The starting design is an antibody Fv whose heavy chain (HC) and light chain (LC) sit across a mostly helical face of nitrogen regulatory protein P-II from Alphaproteobacteria. All structures here are modeled, so every effect on binding is a prediction, not a measurement.

Target: MSISATQRVRIEILVDAPLVRLVVATAKEAGVTGYTLVRALGGEGAGGAWREDRVTGAADTKMIFLSVTTTEVADQLVEAFTPLLDSHRLIVWRSMVEVIRSEKF

Starting design: VH: EVKLEESGGGLVQPGGSMKLSCAASGFTIRFHEMDWVRQSPEKGLEWVAEIESDNGEIATNYAESVKGRFTISRDDSRSVVYLQMNNLKPEDTGIYYCTGVWFIYWGQGTTLTVSS VL: DIVLTQSPASLAVSLGQRATISCRASESVHLDLADMLNWFQQKAGQPPKFLIYAATLLHSGVPARFSGSGSGTDFSLIIHPVEEDDTAVYFCQQSLEVPYTFGGGTKLEIK

Here is the predicted structure of the unmutated complex.
Amino acid sequence: MSISATQRVRIEILVDAPLVRLVVATAKEAGVTGYTLVRALGGEGAGGAWREDRVTGAADTKMIFLSVTTTEVADQLVEAFTPLLDSHRLIVWRSMVEVIRSEKF
Amino acid sequence: EVKLEESGGGLVQPGGSMKLSCAASGFTIRFHEMDWVRQSPEKGLEWVAEIESDNGEIATNYAESVKGRFTISRDDSRSVVYLQMNNLKPEDTGIYYCTGVWFIYWGQGTTLTVSS
Amino acid sequence: DIVLTQSPASLAVSLGQRATISCRASESVHLDLADMLNWFQQKAGQPPKFLIYAATLLHSGVPARFSGSGSGTDFSLIIHPVEEDDTAVYFCQQSLEVPYTFGGGTKLEIK
């Protein structure tokens, strides 16, 4: 007996911590109803290495905005973030996922 | 490329009315706060009004000096923001800017002169 | 209403030197993880141009010689080294609460 699963879109946005409120506000306007904020411990990209492991100001910390939502909302979310991508140094990606108990997503 | 372009300014007598338009391109305006900001030598930059969507409903706010006289509105399908201005006063004279996406993008401005 | 007071009202700086522009808010503009204070540049005959958001974060395309600092109620815009293209009026703006307010401006001139 198989468990029924529903396809959804997982959206992730890497953002500087001071900008997370803007990301949340924009996502809500696009129809996102639930999300999780994840603190990033550190990483490296084209702009060099960064780390969260020091006790410093919030500007050095990055967050990941995580939401699992419908394809329609995910498309609207990507559209809504278009004018912010370069100006706010956002990295946005999405993937297709199967969720169990889809009513929570 | 995001662009905002205002139109509709001009000379009007006190007590008159004028409607400004802001044509937006390069983004979908319904997702974002859109604002009017005016500038005069006497008062500098002064926020006038905002319009945004809040849970599917239009939400607006106004500076106290224009409340009851000005109405901000938008047409999402045409990508235009409007400012209807009634009972105009000399103090309303200035350059009116359309600005959007949390004040990141600005138009070139349109000049309103309220004078006898 | 949150009143923003800029100083000085005008500033003359030699090419290549440091310009510092101050903005003080009548009450804290801090919310959660950000100070809701922006900086704008306005050249003669042009609209304001966005420079810095959240007190310290440079907008895309803004040269690294611009920087913002401060928190709570006291903020600074720093330009180093100053170039001829920096002649403009600079405004701070709070975006924490309605009515959103602007500083009175600081005119920067190159000597």
């Amino acid at each position: 007996m198989s468990i029924s699963a529903t396809q959804r879109v997982r959206i992730e946005i890497l953002v500087d911590a001071p900008l997370v409120r803007l990301v949340v506000a924009t996502a809500k306007e696009a129809g996102v109803t639930g999300y999780t904020l994840v603190r990033a411990l550190g990483g490296e990209g084209a702009g060099g290495a960064w780390r969260e492991d020091r006790v410093t100001g919030a500007a050095d910390t990055k967050m990941i905005f995580l939401s699992v939502t419908t394809t329609e909302v995910a498309d609207q979310l990507v559209e809504a973030f278009t004018p912010l991508l370069d100006s706010h140094r956002l990295i946005v990606w999405r993937s297709m996922v199967e969720v169990i108990r889809s009513e929570k997503f | 490329e995001v662009k905002l372009e205002e139109s509709g300014g001009g000379l009007v007598q006190p007590g008159g009315s004028m409607k400004l338009s802001c044509a937006a391109s390069g983004f979908t305006i319904r997702f974002h706060e859109m604002d009017w900001v005016r500038q005069s030598p006497e008062k500098g930059l002064e926020w006038v009004a905002e319009i945004e969507s809040d849970n599917g409903e239009i939400a607006t706010n106004y500076a106290e000096s224009v409340k009851g006289r000005f109405t901000i509105s938008r047409d999402d399908s045409r990508s235009v923001v409007y400012l209807q201005m009634n009972n105009l006063k000399p103090e309303d004279t200035g350059i009116y800017y359309c600005t959007g996406v949390w004040f990141i993008y600005w138009g070139q401005g349109t000049t309103l002169t309220v004078s006898s | 209403d949150i009143v923003l007071t800029q100083s000085p009202a005008s500033l003359a700086v030699s090419l290549g030197q440091r310009a510092t522009i101050s903005c003080r808010a009548s009450e804290s503009v801090h919310l959660d993880l950000a100070d809701m204070l922006n900086w704008f540049q306005q050249k003669a005959g042009q609209p304001p141009k966005f420079l810095i958001y959240a007190a310290t974060l440079l907008h895309s395309g803004v040269p690294a010689r611009f920087s913002g600092s401060g928190s709570g109620t006291d903020f600074s815009l720093i330009i180093h080294p100053v170039e001829e293209d920096d002649t403009a009026v600079y405004f701070c703006q709070q975006s924490l609460e309605v009515p959103y307010t602007f500083g009175g401006g600081t005119k920067l001139e190159i000597k």

Numbering is sequential along each chain, and residues without an HC or LC label belong to the target. HC F27, HC H32 and HC V101 gather around P83, while HC F31 lies against A30, Q76, E79 and A80. The light chain covers A17, P18, L19 and R21 and reaches S87 and H88.

The first variant combines HC F31->L, HC S53->G, HC Y105->F and LC L33->I. Predicted binding is sharply reduced. The model finds no reliable pose, so the new contacts are unknown. Losing the aromatic ring of HC F31 or the hydrogen bond from HC Y105 to the P83 backbone could contribute.

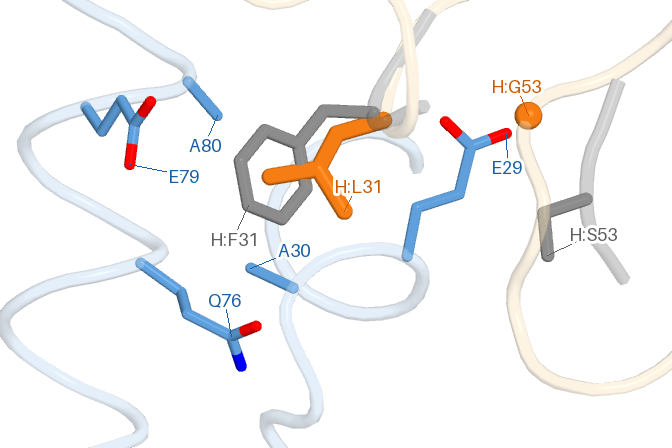
HC F31->L and HC S53->G near E29, A30 and E79, with old side chains gray, new ones orange and target residues blue. Throughout, dashed lines are the polar contacts of just the one model drawn; some don't hold up in repeat predictions, and the text doesn't count them.

With LC A34->G, LC M36->E and LC Y53->Q made on the starting design, predicted binding is improved. LC M36 has no steady contact, whereas the glutamate lies against R21 and forms a salt bridge. LC Q53 keeps the tyrosine's packing against L19 and H88 but hydrogen-bonds to H88 instead of the S87 backbone. LC G34 only grazes P18. The new polar pairings plausibly outweigh that lost packing, and this becomes the best design so far.

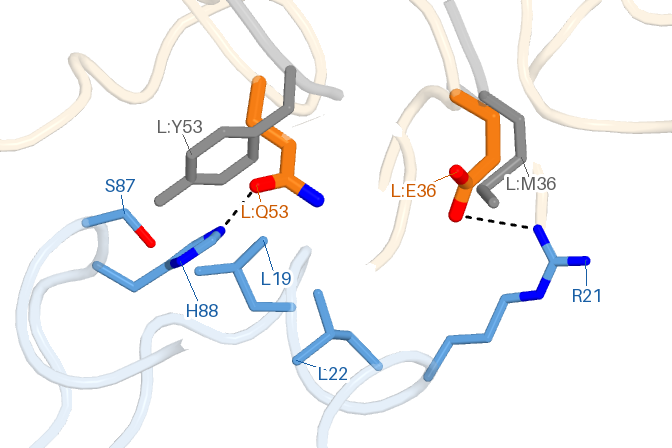
LC Y53->Q and LC M36->E with L19, R21, S87 and H88.

Adding LC L33->H, LC E36->F, LC S60->R and LC L96->W leaves predicted binding essentially unchanged. The R21 salt bridge disappears and LC H33 loses touch with V20, while LC R60 gains packing against D86 and HC W102 reaches V23 and L84. Gains and losses may cancel, and the mutations are not kept.

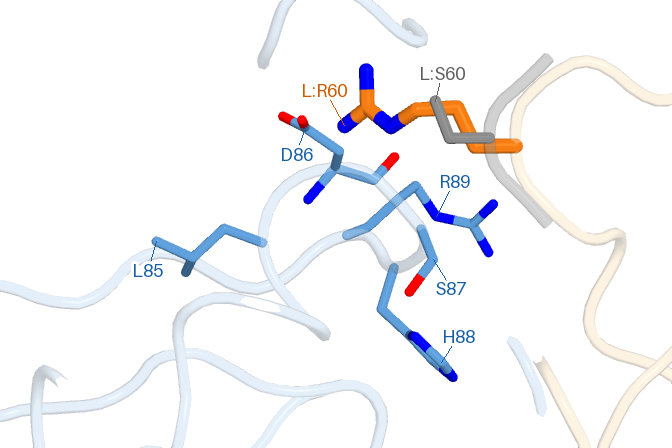
LC S60->R beside D86, S87 and H88.

The variant carrying HC E33->P, LC H59->D, LC S60->A and LC S95->T comes out ahead in the prediction. Where LC H59 only brushes the target, the aspartate accepts a hydrogen bond from S87, a possible source of the gain. LC A60 gives up serine's bond to D86 but retains the backbone-to-backbone bond with S87. Neither HC P33 nor LC T95 makes steady contact. All four mutations carry forward.

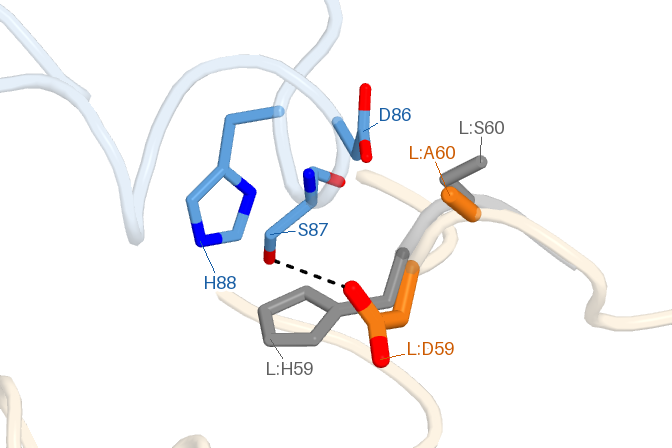
LC S60->A and LC H59->D next to D86, S87 and H88.

Next come HC F27->K, HC G56->N and LC L33->I, and predicted binding is reduced. The lysine still touches P83 and adds a salt bridge to D86, and LC I33 reaches A58. However, the hydrogen bonds from HC T28 to E79 and from HC R30 to Q76 vanish. New contacts apparently do not repay the disruption nearby.

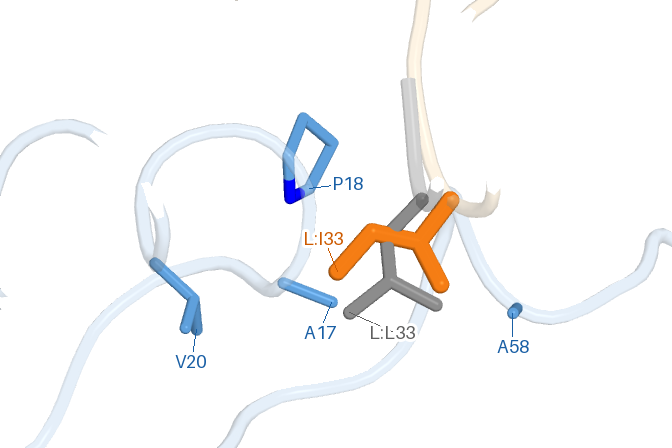
LC L33->I among A17, P18, V20 and A58.

Combining HC S53->T and LC L57->I with the reversions LC Q53->Y and LC A60->S also lowers predicted binding. Packing is preserved or extended, but the hydrogen bond to H88 and the backbone-to-backbone bond with S87 give way to other bonds to the S87 and D86 backbone. This suggests that the particular bonding pattern matters here.

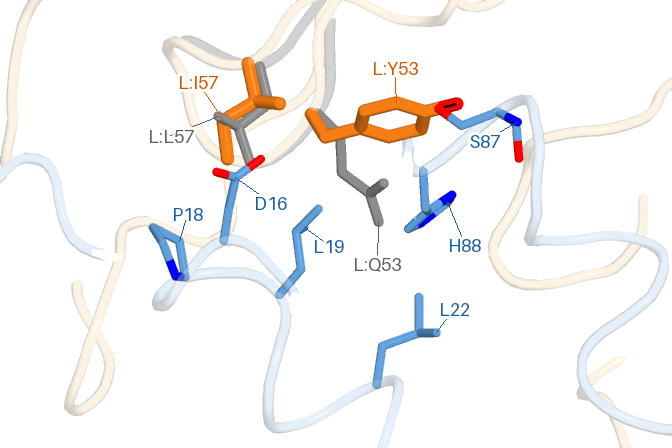
LC L57->I and LC Q53->Y with P18, L19, S87 and H88.

HC T28->H, HC F31->M, HC H32->V and LC L58->Y put the next variant far behind in the prediction. There is no dependable pose to inspect. The replaced heavy-chain residues normally bond to E79 and the A80 backbone and pack around them, so changing them together may undo that loop's fit.

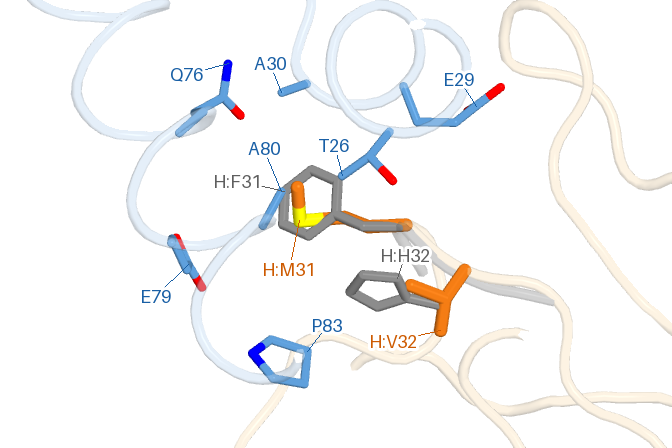
HC F31->M and HC H32->V, laid onto the earlier design's pose, near E29, E79, A80 and P83.

With HC N55->L, HC Y105->D, LC L31->V and LC L58->F, predicted binding drops steeply. The pose shifts: HC L55 gains packing against E29, A30 and Q76, and HC D105 bonds to H88. Meanwhile P83 loses HC V2, HC F27 and HC Y105, and the shorter LC V31 leaves R21. Uncovering the nonpolar proline ring is a likely cost.

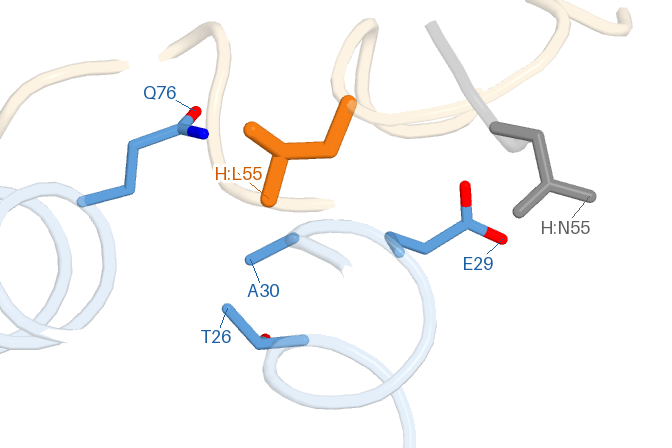
HC N55->L near E29, A30 and Q76, with the old binder laid onto the new pose.

The combination of HC T28->D, HC F31->L and LC L31->F greatly reduces predicted binding. HC L31 and LC F31 keep much of the earlier packing, but the aspartate loses threonine's hydrogen bond to E79 and puts a negative charge near that glutamate. HC E52 also ends up close to E29, so repulsion may act at both places.

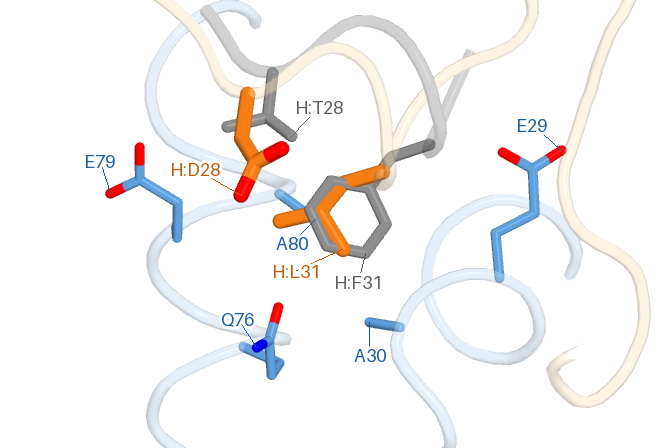
HC F31->L and HC T28->D facing A30, Q76, E79 and A80.

For HC E52->R, LC D35->N and LC L58->T, the prediction is improved binding. Direct contacts explain little: the first two positions have no steady contact before or after, and the third only skims R89, though LC D59 now rests against S87. Removing negative charge may suit a surface bearing E29 and other acidic residues. This is now the best design so far.

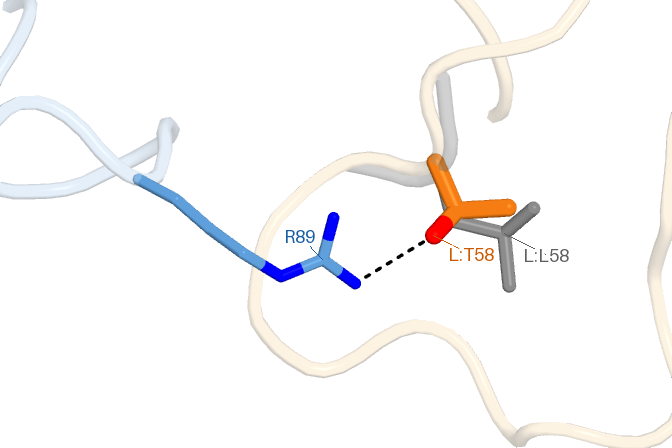
LC L58->T beside R89.

A variant with HC R30->G, HC F31->E, LC D32->R and LC D59->Q falls far behind in the prediction. Its pose is too uncertain to read. Glycine cannot reproduce arginine's side-chain hydrogen bonding near Q76, and HC E31 would bring an acid between E29 and E79, both plausible penalties.

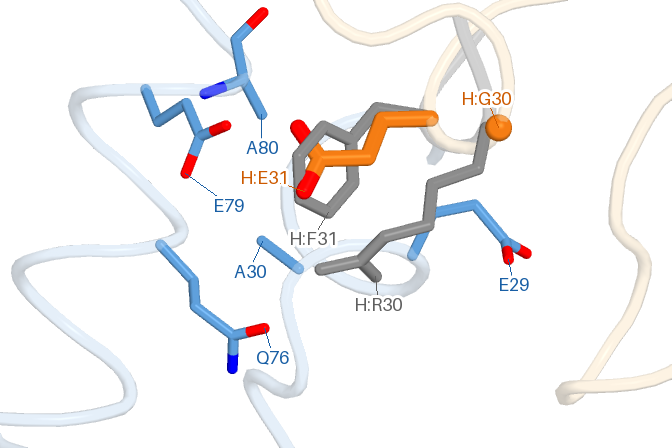
HC F31->E and HC R30->G, laid onto the earlier design's pose, with E29, Q76 and E79.

When LC L31->A, LC G34->Q and LC L57->F are introduced, predicted binding is much reduced. LC Q34 bonds to the P18 backbone, but the alanine hardly reaches R21, LC L33 leaves A17, and LC F57 trades P18 for H88 and R89. The original leucines may simply fit this helix better.

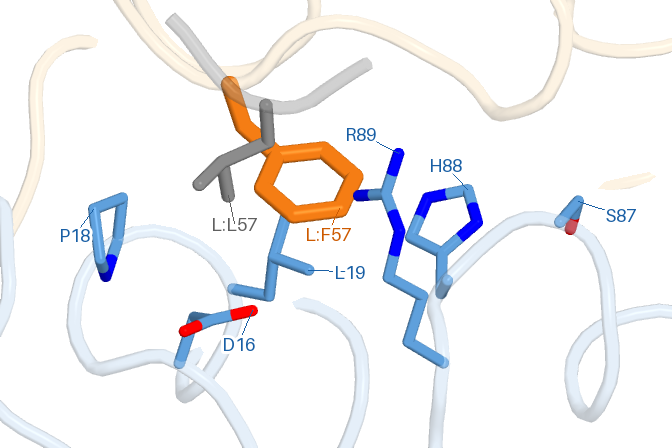
LC L57->F among D16, P18, L19, H88 and R89.

HC F27->L, HC T28->V, HC I104->Q and LC D59->P together bring a large loss in predicted binding. Valine resembles threonine in shape and still touches E79, but has no hydroxyl to bond with it. HC Q104 contacts S87 instead of H88, and LC P59 makes only glancing contact. HC L27 stays on P83, although HC H32 leaves it. Any of these losses could matter.

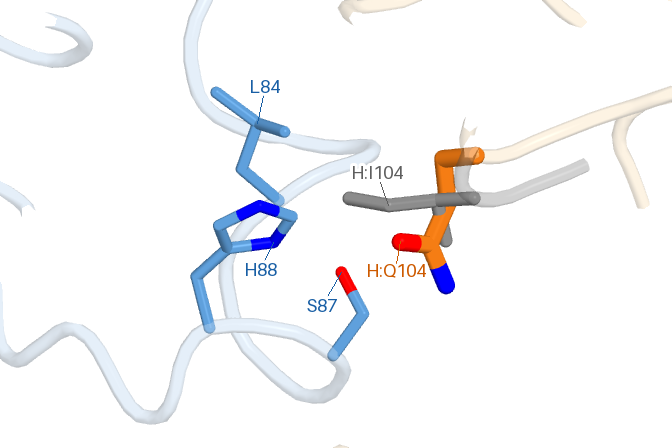
HC I104->Q near L84, S87 and H88.

With HC G26->D, HC F27->I and HC D54->S, the design comes out behind in the prediction. The isoleucine scarcely reaches P83, HC V101 also loses that contact, and the other new residues add no steady interaction. Thinner packing around the proline is a reasonable explanation.

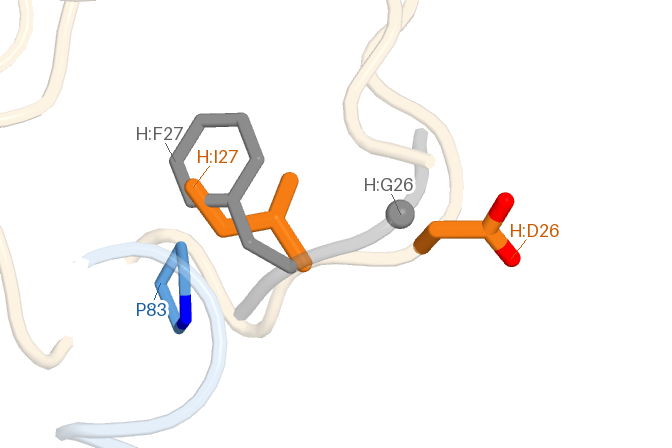
HC F27->I and HC G26->D beside P83.

Making HC F31->Y, HC S53->A, LC G34->D and LC L57->S reduces predicted binding. The tyrosine preserves the ring's packing and adds a hydrogen bond to E79, but HC R30 loses its bond to Q76. The small LC S57 retains L19 while giving up D16 and P18, so losses elsewhere may mask any benefit from the tyrosine.

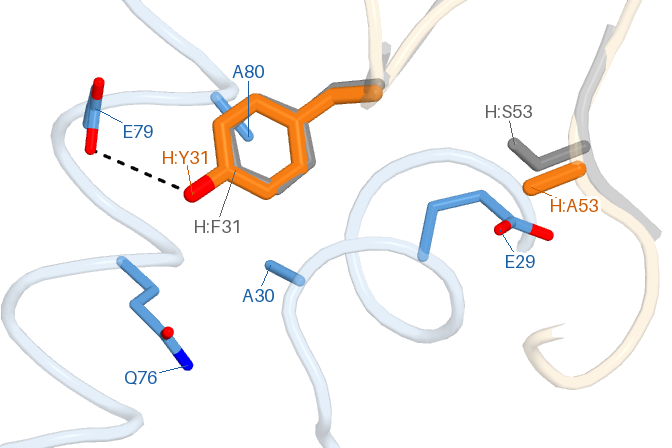
HC F31->Y and HC S53->A with E29, A30, Q76 and E79.

The overall best design carries HC E33->P and HC E52->R, plus LC A34->G, LC D35->N, LC M36->E, LC Y53->Q, LC L58->T, LC H59->D, LC S60->A and LC S95->T. Its predicted binding is far better than the starting design's, with moderate confidence in the modeled interface.

Final design: VH: EVKLEESGGGLVQPGGSMKLSCAASGFTIRFHPMDWVRQSPEKGLEWVAEIRSDNGEIATNYAESVKGRFTISRDDSRSVVYLQMNNLKPEDTGIYYCTGVWFIYWGQGTTLTVSS VL: DIVLTQSPASLAVSLGQRATISCRASESVHLDLGNELNWFQQKAGQPPKFLIQAATLTDAGVPARFSGSGSGTDFSLIIHPVEEDDTAVYFCQQTLEVPYTFGGGTKLEIK

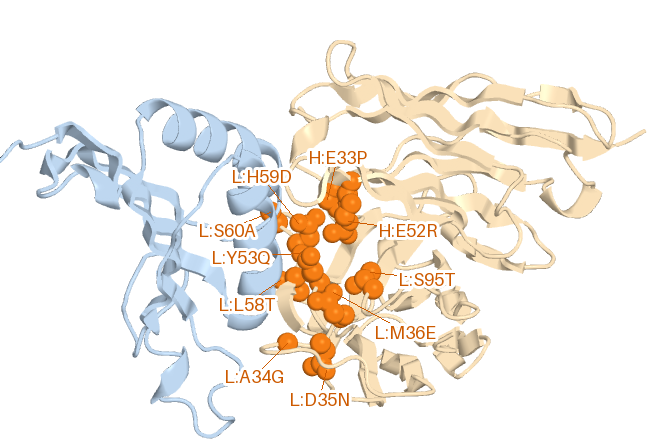
The whole final complex, with the target pale blue, the binder pale orange and side chains that differ from the start as orange spheres.

Because the mutations come in groups, lessons about single positions are inferences. On the heavy chain, the predictions favor keeping P83 enclosed by the rings and nonpolar side chains of HC V2, HC F27, HC H32, HC V101 and HC Y105. They also favor the aromatic HC F31 over A30 and A80, flanked by hydrogen bonds from HC T28 to E79 and HC R30 to Q76.

On the light chain, they favor leucines at LC 31 and LC 57 against the helix bearing P18 and R21, an acid at LC 36 for R21, a glutamine at LC 53 for H88, and LC D59 with the small LC A60 beside S87. They argue against placing acids near E29 and E79, thinning the packing around P83, or trading established contacts for new hydrogen bonds.